A tyrosine on a beta strand, its polar tip set among largely hydrophobic neighbours, marks this site on a bacterial 4-hydroxyphenylpyruvate dioxygenase. The binder is a nanobody. All structures and outcomes here come from computation, and none from measurement.

Target sequence: MTINFNPLGTDGFEFVEYTAATDDGINDLKRLFDSLGFAEIAKHRSKEAWLYRQGDINFIVNAQPHSQAEEFARIHGPSVCGMAFRVEDAAKAMAHALENGGEQYVTEIGPMELSIPAIYGIGESLLYFVDRYGSSSIYDVDFKFYPDAQKRLAEQDVGSMNWTTLLTT

Starting nanobody: QVQLQESGGGLVQAGGSLRLSCAASGSISSFLSLGWYRQAPGKQRELVAVIIFIVIRYADSVKGRFTISRDNAKNTVYLQMDSLRPEDTAVYYCNAVRLKGGLEEYWGQGTQVTVSS

Computed backbone of the complex, before any changes:
């Protein structure tokens, strides 16, 4: 099944957020992404969430207890619980989505965390609107990069997987 | 256990097209990753295209020419190959990965694609 996600004139995803119902499922997702050439380069400052990167592609593994991701995983098993679209203006994108029947996701924002506007998508997954991308600025706020993150990215076995920094759809 | 069987390979002229199919013996809707790899003589097996949940990725060498897709109702993964080049000559393998108490990885037997100049 191919899903087309360009509802607001976006040109791609900024990140995709994955979850699983058990610790073993989370570890299996991490192993899958490692095998596909992604590097784990950061952990969220306050949540059980990890940033995996390959080129311009960002995957977040989210294992936060008592969260939308946990509830989503309880219902769906290992799955995509969120997707972030690159937009020119996140507030404008949110206003447009609400005008067209979108339902805003409202949650408490932790100290020093970014407020990324989001609406509910299919199956109560989240659709985020991100207008700061390219220079990794949204990740610098919420994630603590490992001291060797640059080394991990440089030492990826991209030779056997080096086709993989392509578009997402 | 899931069995994967590729079909649709063959001999084709450069610039031509082929459509590979990978039929699974069971449901593919629960798989986290479905993909195509290829191996030319004397080379390492390389990833050609993969569906990771809803994200699709292509090798740079095939981007814009190949299209991966899936049909869950038919338990089949496809690789549409257009504008074929002699360097696309290889055995093409279907791959599928799911979580079931651990990672389970399945491979097809492969189908030969030969692109003549």
């Amino acid at each position: 099944m191919t899903i087309n996600f360009n509802p607001l004139g976006t040109d791609g995803f900024e990140f995709v957020e994955y979850t699983a119902a058990t610790d073993d499922g989370i570890n299996d997702l991490k192993r899958l992404f490692d095998s596909l050439g992604f590097a784990e380069i950061a952990k969220h400052r306050s949540k059980e969430a990890w940033l995996y990167r390959q080129g311009d592609i960002n995957f977040i593994v989210n294992a936060q207890p008592h969260s939308q991701a946990e509830e989503f995983a309880r219902i769906h098993g290992p799955s995509v619980c969120g997707m972030a679209f690159r937009v020119e203006d996140a507030a404008k994108a949110m206003a447009h989505a609400l005008e067209n029947g979108g339902e805003q996701y409202v949650t408490e924002i932790g100290p020093m965390e970014l407020s990324i506007p989001a609406i509910y998508g299919i199956g109560e997954s989240l659709l985020y609107f991100v207008d700061r991308y390219g220079s990794s600025s949204i990740y610098d706020v919420d994630f603590k990069f490992y001291p060797d993150a640059q080394k991990r990215l440089a030492e990826q076995d991209v030779g056997s997987m080096n086709w993989t920094t392509l578009l997402t759809t | 256990q899931v069995q994967l069987q590729e079909s649709g390979g063959g001999l084709v002229q450069a610039g031509g097209s082929l459509r590979l199919s990978c039929a699974a013996s069971g449901s593919i809707s629960s798989f986290l990753s479905l993909g195509w790899y290829r191996q030319a003589p004397g080379k390492q097996r390389e990833l050609v295209a993969v569906i990771i949940f809803i994200v699709i990725r292509y090798a740079d060498s095939v981007k814009g020419r190949f299209t991966i897709s899936r049909d869950n109702a038919k338990n089949t993964v496809y690789l549409q190959m257009d504008s074929l080049r002699p360097e696309d000559t290889a055995v093409y393998y279907c791959n599928a990965v799911r979580l079931k108490g651990g990672l389970e990885e399945y491979w097809g037997q492969g189908t030969q694609v030969t692109v003549s100049s």

Residues are numbered sequentially along each chain, not by an antibody scheme. Each step mutates the best nanobody so far, called the reference.

The first step is Tyr58Arg in CDR2, where the tyrosine only grazes target Thr164. The variant ranks level with the reference. The arginine finds no lasting partner, and binder Phe53 leaves target Pro78. The side chain at position 58 probably contributes little, and the tyrosine stays.

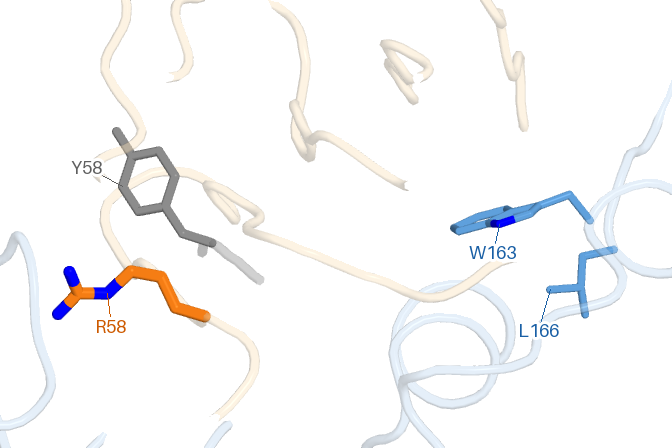
Tyr58Arg, with the old side chain gray, the new one orange, and target Trp163 and Leu166 blue. In every panel, a dashed line is a polar contact in that particular model; the text follows the consensus of the predictions, so the two can differ.

Next come Ile54Tyr and Arg57Tyr, both in CDR2. Ile54 rests on target Val80 and Met83, while Arg57 hydrogen-bonds to target Gln54 and lies against Trp163. Predicted binding is about the same, so neither is kept. In a shifted pose, Tyr54 hardly reaches the target, but Tyr57 hydrogen-bonds to target Tyr18 and meets Ile57, Phe59 and Trp163. A loss at one position may offset a gain at the other.

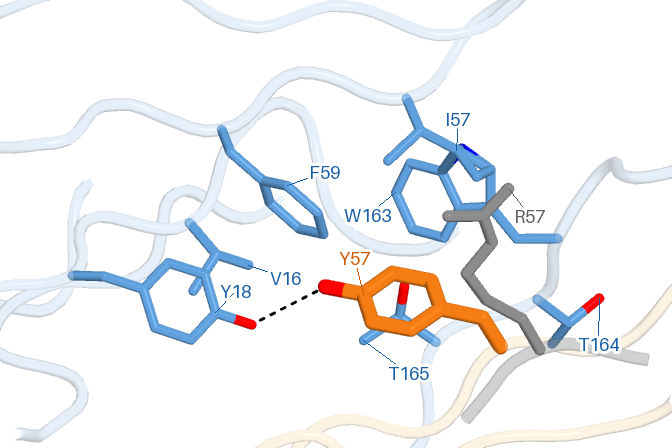
Arg57Tyr among target residues including Tyr18, Ile57, Phe59 and Trp163.

Ser33Asn alters a CDR1 serine that brushes target Leu32. The ranking holds steady, and so does the reference. The binder shifts, yet the asparagine only skims target Leu32 and Leu36, plausibly because a polar amide offers leucines little.

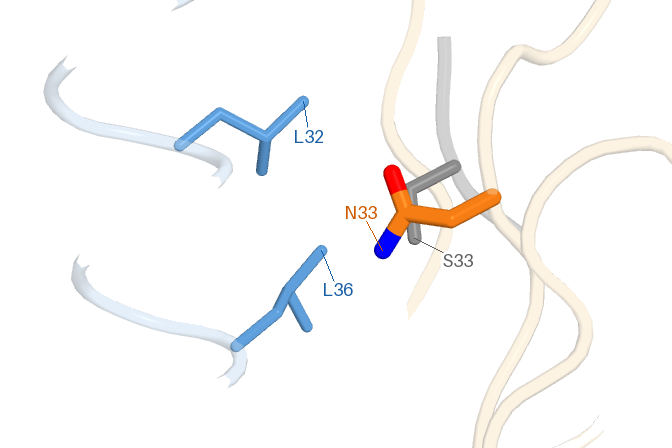
Ser33Asn beside target Leu32 and Leu36.

Ile54Arg and Ala59Lys replace the isoleucine on target Val80 and Met83 and a CDR2 alanine with no stable contact. The pair ranks alongside the reference and is set aside. The binder repositions so that Arg54 meets target Phe13 and Leu166 and forms a backbone hydrogen bond with Thr164, perhaps compensating for the contacts it loses. Lys59 stays unengaged.

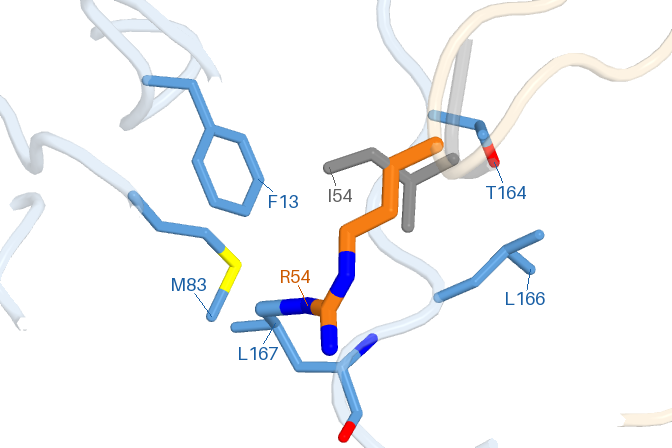
Ile54Arg near target Phe13, Thr164 and Leu166, with the old binder overlaid on the new pose.

In CDR3, Gly102Ser adds a side chain where glycine lightly touches target Asp28. It is predicted to bind about equally well and is not retained. The serine makes no consistent contact, and a shift in pose trades contacts elsewhere, apparently evenly.

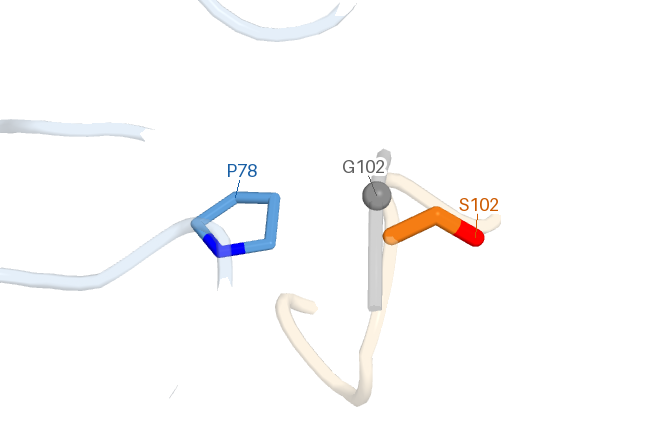
Gly102Ser and target Pro78, with the old binder overlaid on the new pose.

Ile54Leu moves the branch point of the side chain on target Val80 and Met83. The ranking is essentially unchanged, and isoleucine remains. With the binder displaced, Leu54 meets target Phe13 and Trp163 and pairs its backbone with that of target Thr164. Position 54 seems tolerant because the loop can settle in several ways.

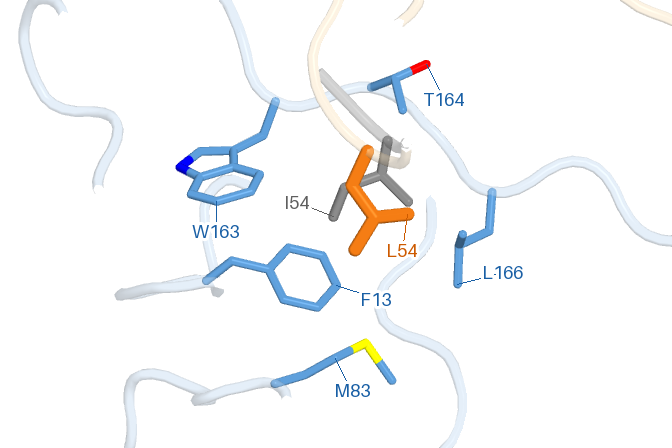
Ile54Leu near target Phe13, Trp163 and Thr164, with the old binder overlaid on the new pose.

Leu103Asp replaces a CDR3 leucine lying against target Asp28. The mutation is predicted to weaken binding and is dropped. No reliable pose emerges, but a likely explanation is that it removes packing surface and puts one negative charge beside another.

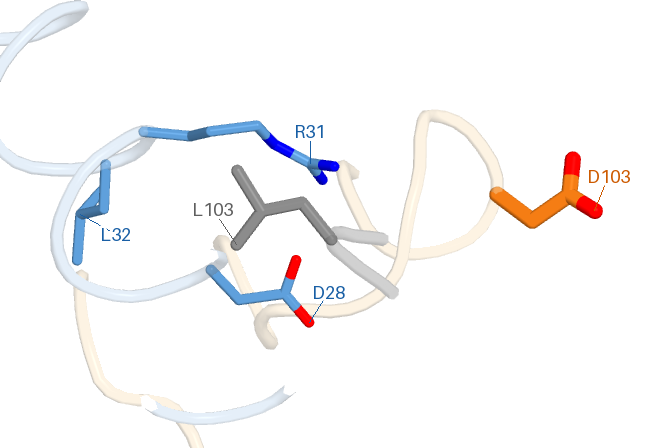
Leu103Asp placed on the earlier design's pose, with target Asp28, Arg31 and Leu32.

The next step pairs Phe53Ile with Ile56Leu in CDR2. Phe53 spreads across target Tyr18, Leu29, Pro78, Ser79 and Val80, whereas Ile56 has no regular partner. This design ranks better and becomes the reference. Ile53 keeps target Tyr18 and Ser79, and Leu56 reaches target Leu167. Binder Ile52 now rests on target Tyr18 and hydrogen-bonds to it through its backbone, while binder Leu32 gains target Pro78. The smaller residue at 53 may let the loop settle against the tyrosine, or Leu56 may anchor it; the two effects cannot be separated.

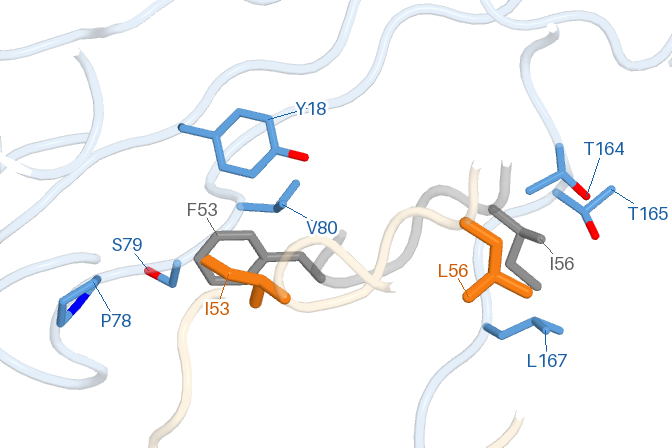
Phe53Ile and Ile56Leu with target residues including Tyr18, Ser79, Val80 and Leu167.

Tyr58Leu acts on a tyrosine that now skims target Met161, Asn162 and Thr164. Expected binding scarcely changes, and the reference stands. Leu58 holds no contact, although framework Leu47 regains target Met161. The ring appears dispensable here.

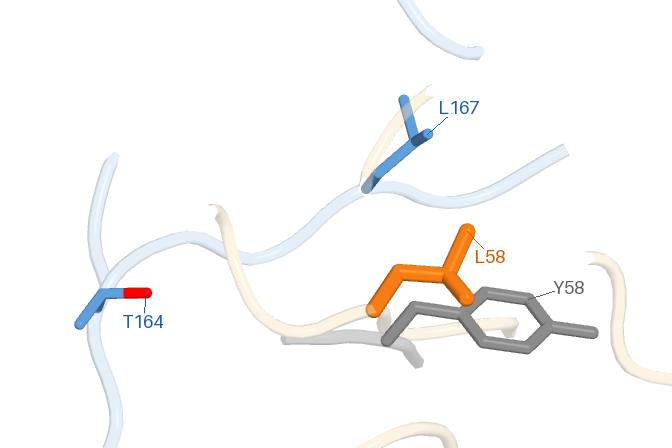
Tyr58Leu near target Thr164 and Leu167.

Val55Phe and Leu99Tyr introduce aromatic rings into CDR2 and CDR3. Val55 sits against target Val16, Phe59 and Trp163, and Leu99 against target Asp28. The variant ranks far worse and is discarded. It cannot be placed with confidence. Phenylalanine may overfill the valine's hydrophobic niche, but either mutation could be responsible.

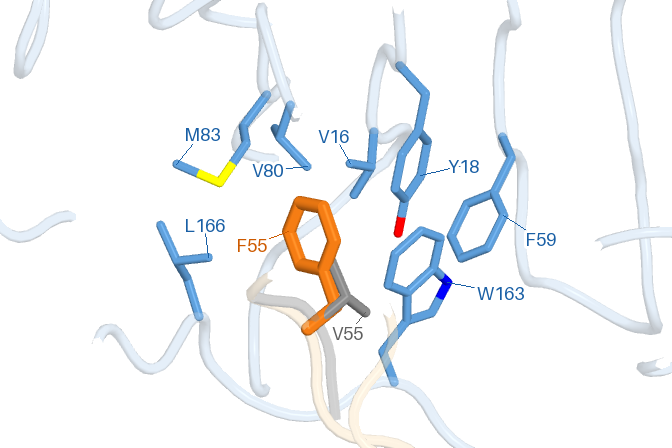
Val55Phe placed on the earlier design's pose, among target residues including Val16, Phe59 and Trp163.

Leu103Asp is now tried on the current reference, where the leucine still contacts target Asp28. The result is expected to be a much weaker binder and is rejected. Again there is no dependable pose, consistent with a charge repulsion that the CDR2 changes do not relieve.

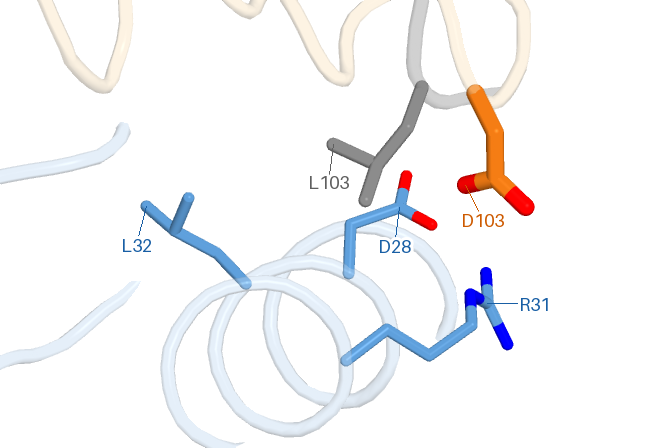
Leu103Asp with target Asp28, Arg31 and Leu32, overlaid on the earlier design's pose.

Tyr58Met puts a flexible chain in place of the ring that grazes target Met161, Asn162 and Thr164. It ranks worse, so tyrosine stays. Met58 lies against target Ser160 and forms a backbone hydrogen bond with it, while the pose moves and binder Leu32 loses target Pro78. Since arginine and leucine are tolerated here, this particular rearrangement is a likelier cause than the missing ring.

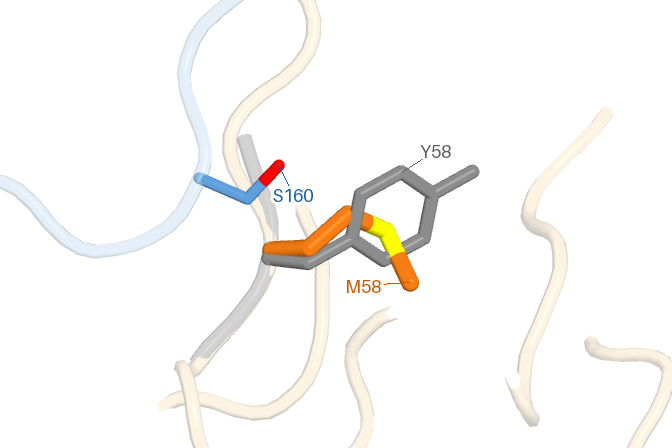
Tyr58Met and target Ser160, with the old binder overlaid on the new pose.

Gly102Tyr places a ring where glycine just reaches target Asp28. The variant is predicted to bind worse and is not kept. The tyrosine still only brushes that aspartate, while binder Leu32 loses target Leu32 and binder Ile52 loses its hydrogen bond to target Tyr18. Given that serine is tolerated, the added bulk may unsettle the other loops.

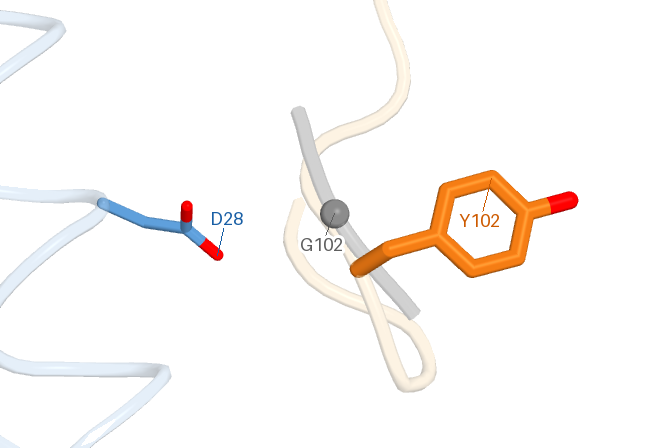
Gly102Tyr beside target Asp28.

Leu32Glu and Leu56Val follow. Binder Leu32, in CDR1, touches target Leu32 and Pro78, and Leu56 touches target Leu167. Together they are predicted to weaken binding, so both leucines remain. In an altered pose, Glu32 hydrogen-bonds to target Tyr18 as binder Ile52 loses its hold on that residue. Val56 forms a backbone bond with target Asn162 but no longer packs against Leu167. The new hydrogen bonds seem not to repay what is displaced, though neither mutation is tested alone.

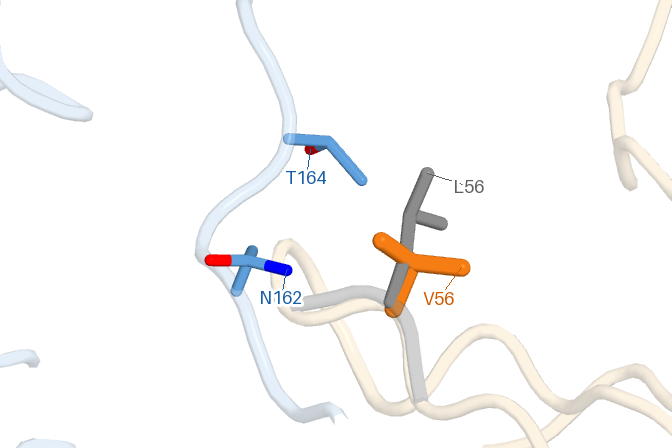
Leu56Val near target Asn162 and Thr164, with the old binder overlaid on the new pose.

Leu103Tyr exchanges the leucine on target Asp28 for an aromatic residue. It is predicted to strengthen binding and joins the reference. Tyr103 extends along target Asp28, Arg31 and Leu32, with a hydrogen bond to Asp28 that involves the backbone, and binder Leu99 gains target Leu29. A broad, uncharged ring probably suits this partly charged helix face better than leucine or aspartate does.

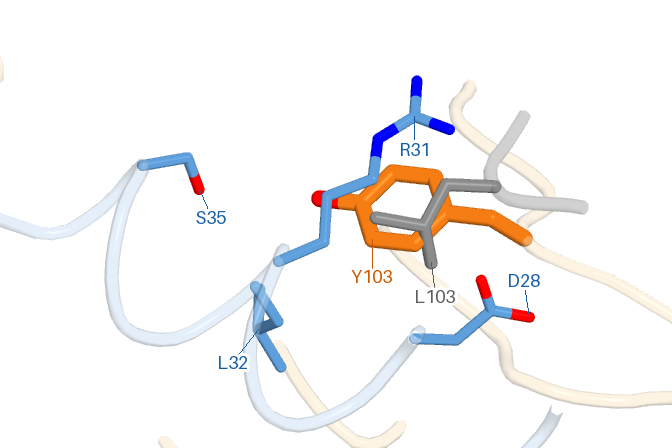
Leu103Tyr with target Asp28, Arg31, Leu32 and Ser35.

Ser33Tyr enlarges a serine that now sits against target Leu32. The design ranks far worse, and the serine is retained. No trustworthy pose is available. Asparagine is tolerated in the starting design, so the likely problem is too little room for a ring against the helix.

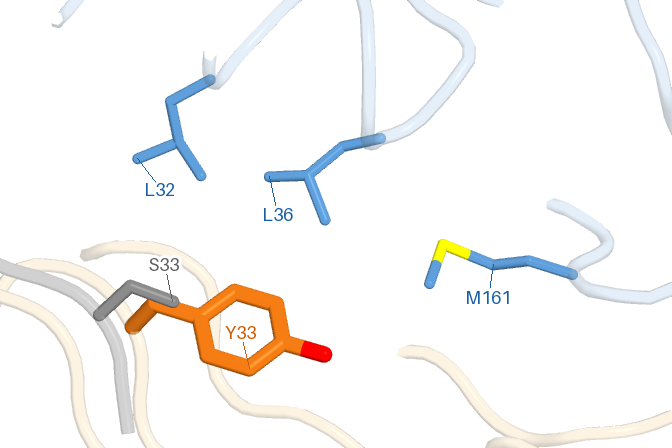
Ser33Tyr placed on the earlier design's pose, with target Leu32, Leu36 and Met161.

Arg57Met removes the charge from a residue that hydrogen-bonds to target Gln54 and touches Met161. The variant is expected to be a stronger binder and becomes the reference. Met57 gives up that bond and nestles among target Phe38, Ile57, Phe59 and Met161, while framework Asp60 gains a hydrogen bond to target Asn162. This hydrophobic patch probably prefers a flexible nonpolar chain to a charged one. The earlier tyrosine also reaches part of the patch, but its effect is confounded by Ile54Tyr.

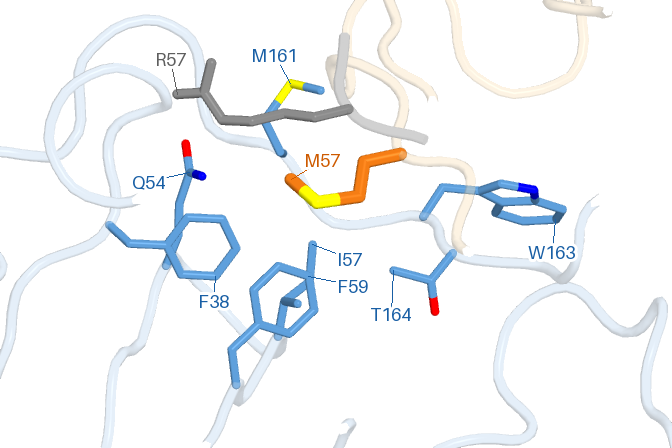
Arg57Met among target residues including Phe38, Gln54, Ile57, Phe59 and Met161.

Ile52Val and Ile53Phe shrink one side chain and enlarge its neighbour. Ile52 contacts target Tyr18, Leu36 and Phe59, and Ile53 contacts target Tyr18, Ser79 and Val80. The pair ranks about the same and is not adopted. Val52 loses target Leu36 and Phe59, and Phe53 loses target Tyr18, but the backbone bond from position 52 to that tyrosine survives. The bond may matter more than exact side-chain size, and phenylalanine at 53 is not clearly a liability.

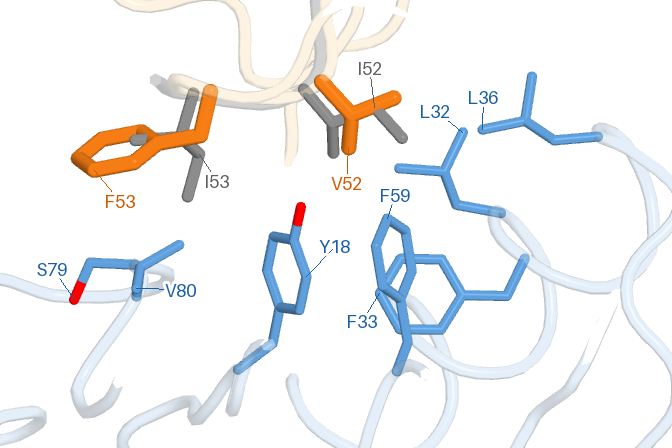
Ile52Val and Ile53Phe with target residues including Tyr18, Leu36, Phe59, Ser79 and Val80.

The best design carries Phe53Ile, Ile56Leu, Arg57Met and Leu103Tyr. It ranks far better than the starting nanobody, and its interface is predicted with confidence.

Final nanobody: QVQLQESGGGLVQAGGSLRLSCAASGSISSFLSLGWYRQAPGKQRELVAVIIIIVLMYADSVKGRFTISRDNAKNTVYLQMDSLRPEDTAVYYCNAVRLKGGYEEYWGQGTQVTVSS

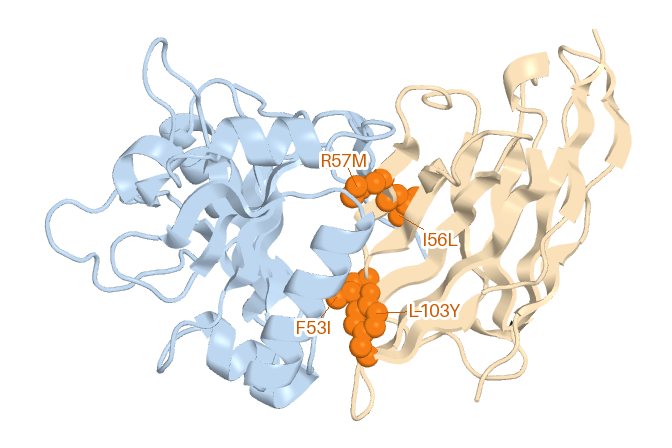
The final complex, with the target pale blue, the binder pale orange and the side chains that differ from the start as orange spheres.

The predictions favor a hydrophobic CDR2 at the centre of the interface. Binder positions 52 and 53 take nonpolar side chains around target Tyr18, with the backbone of 52 hydrogen-bonded to it. Position 54 is more forgiving. A compact valine at 55 fits target Val16 and Phe59, leucine at 56 reaches target Leu167, and methionine at 57 fills the patch around target Phe38 and Met161. Binder Ile54, Tyr58 and Asp60 add backbone hydrogen bonds to target Leu167, Asn162 and Ser160, respectively.

Along the target helix bearing Asp28 and Leu32, the favored binder has leucines at 32 and 99, small residues at 33 and 102, and tyrosine at 103. The predictions argue against aspartate at 103, bulky rings at 33 or 102, and methionine at 58. They also disfavor two changes tested only as pairs: aromatic rings at 55 and 99, and glutamate at 32 with valine at 56.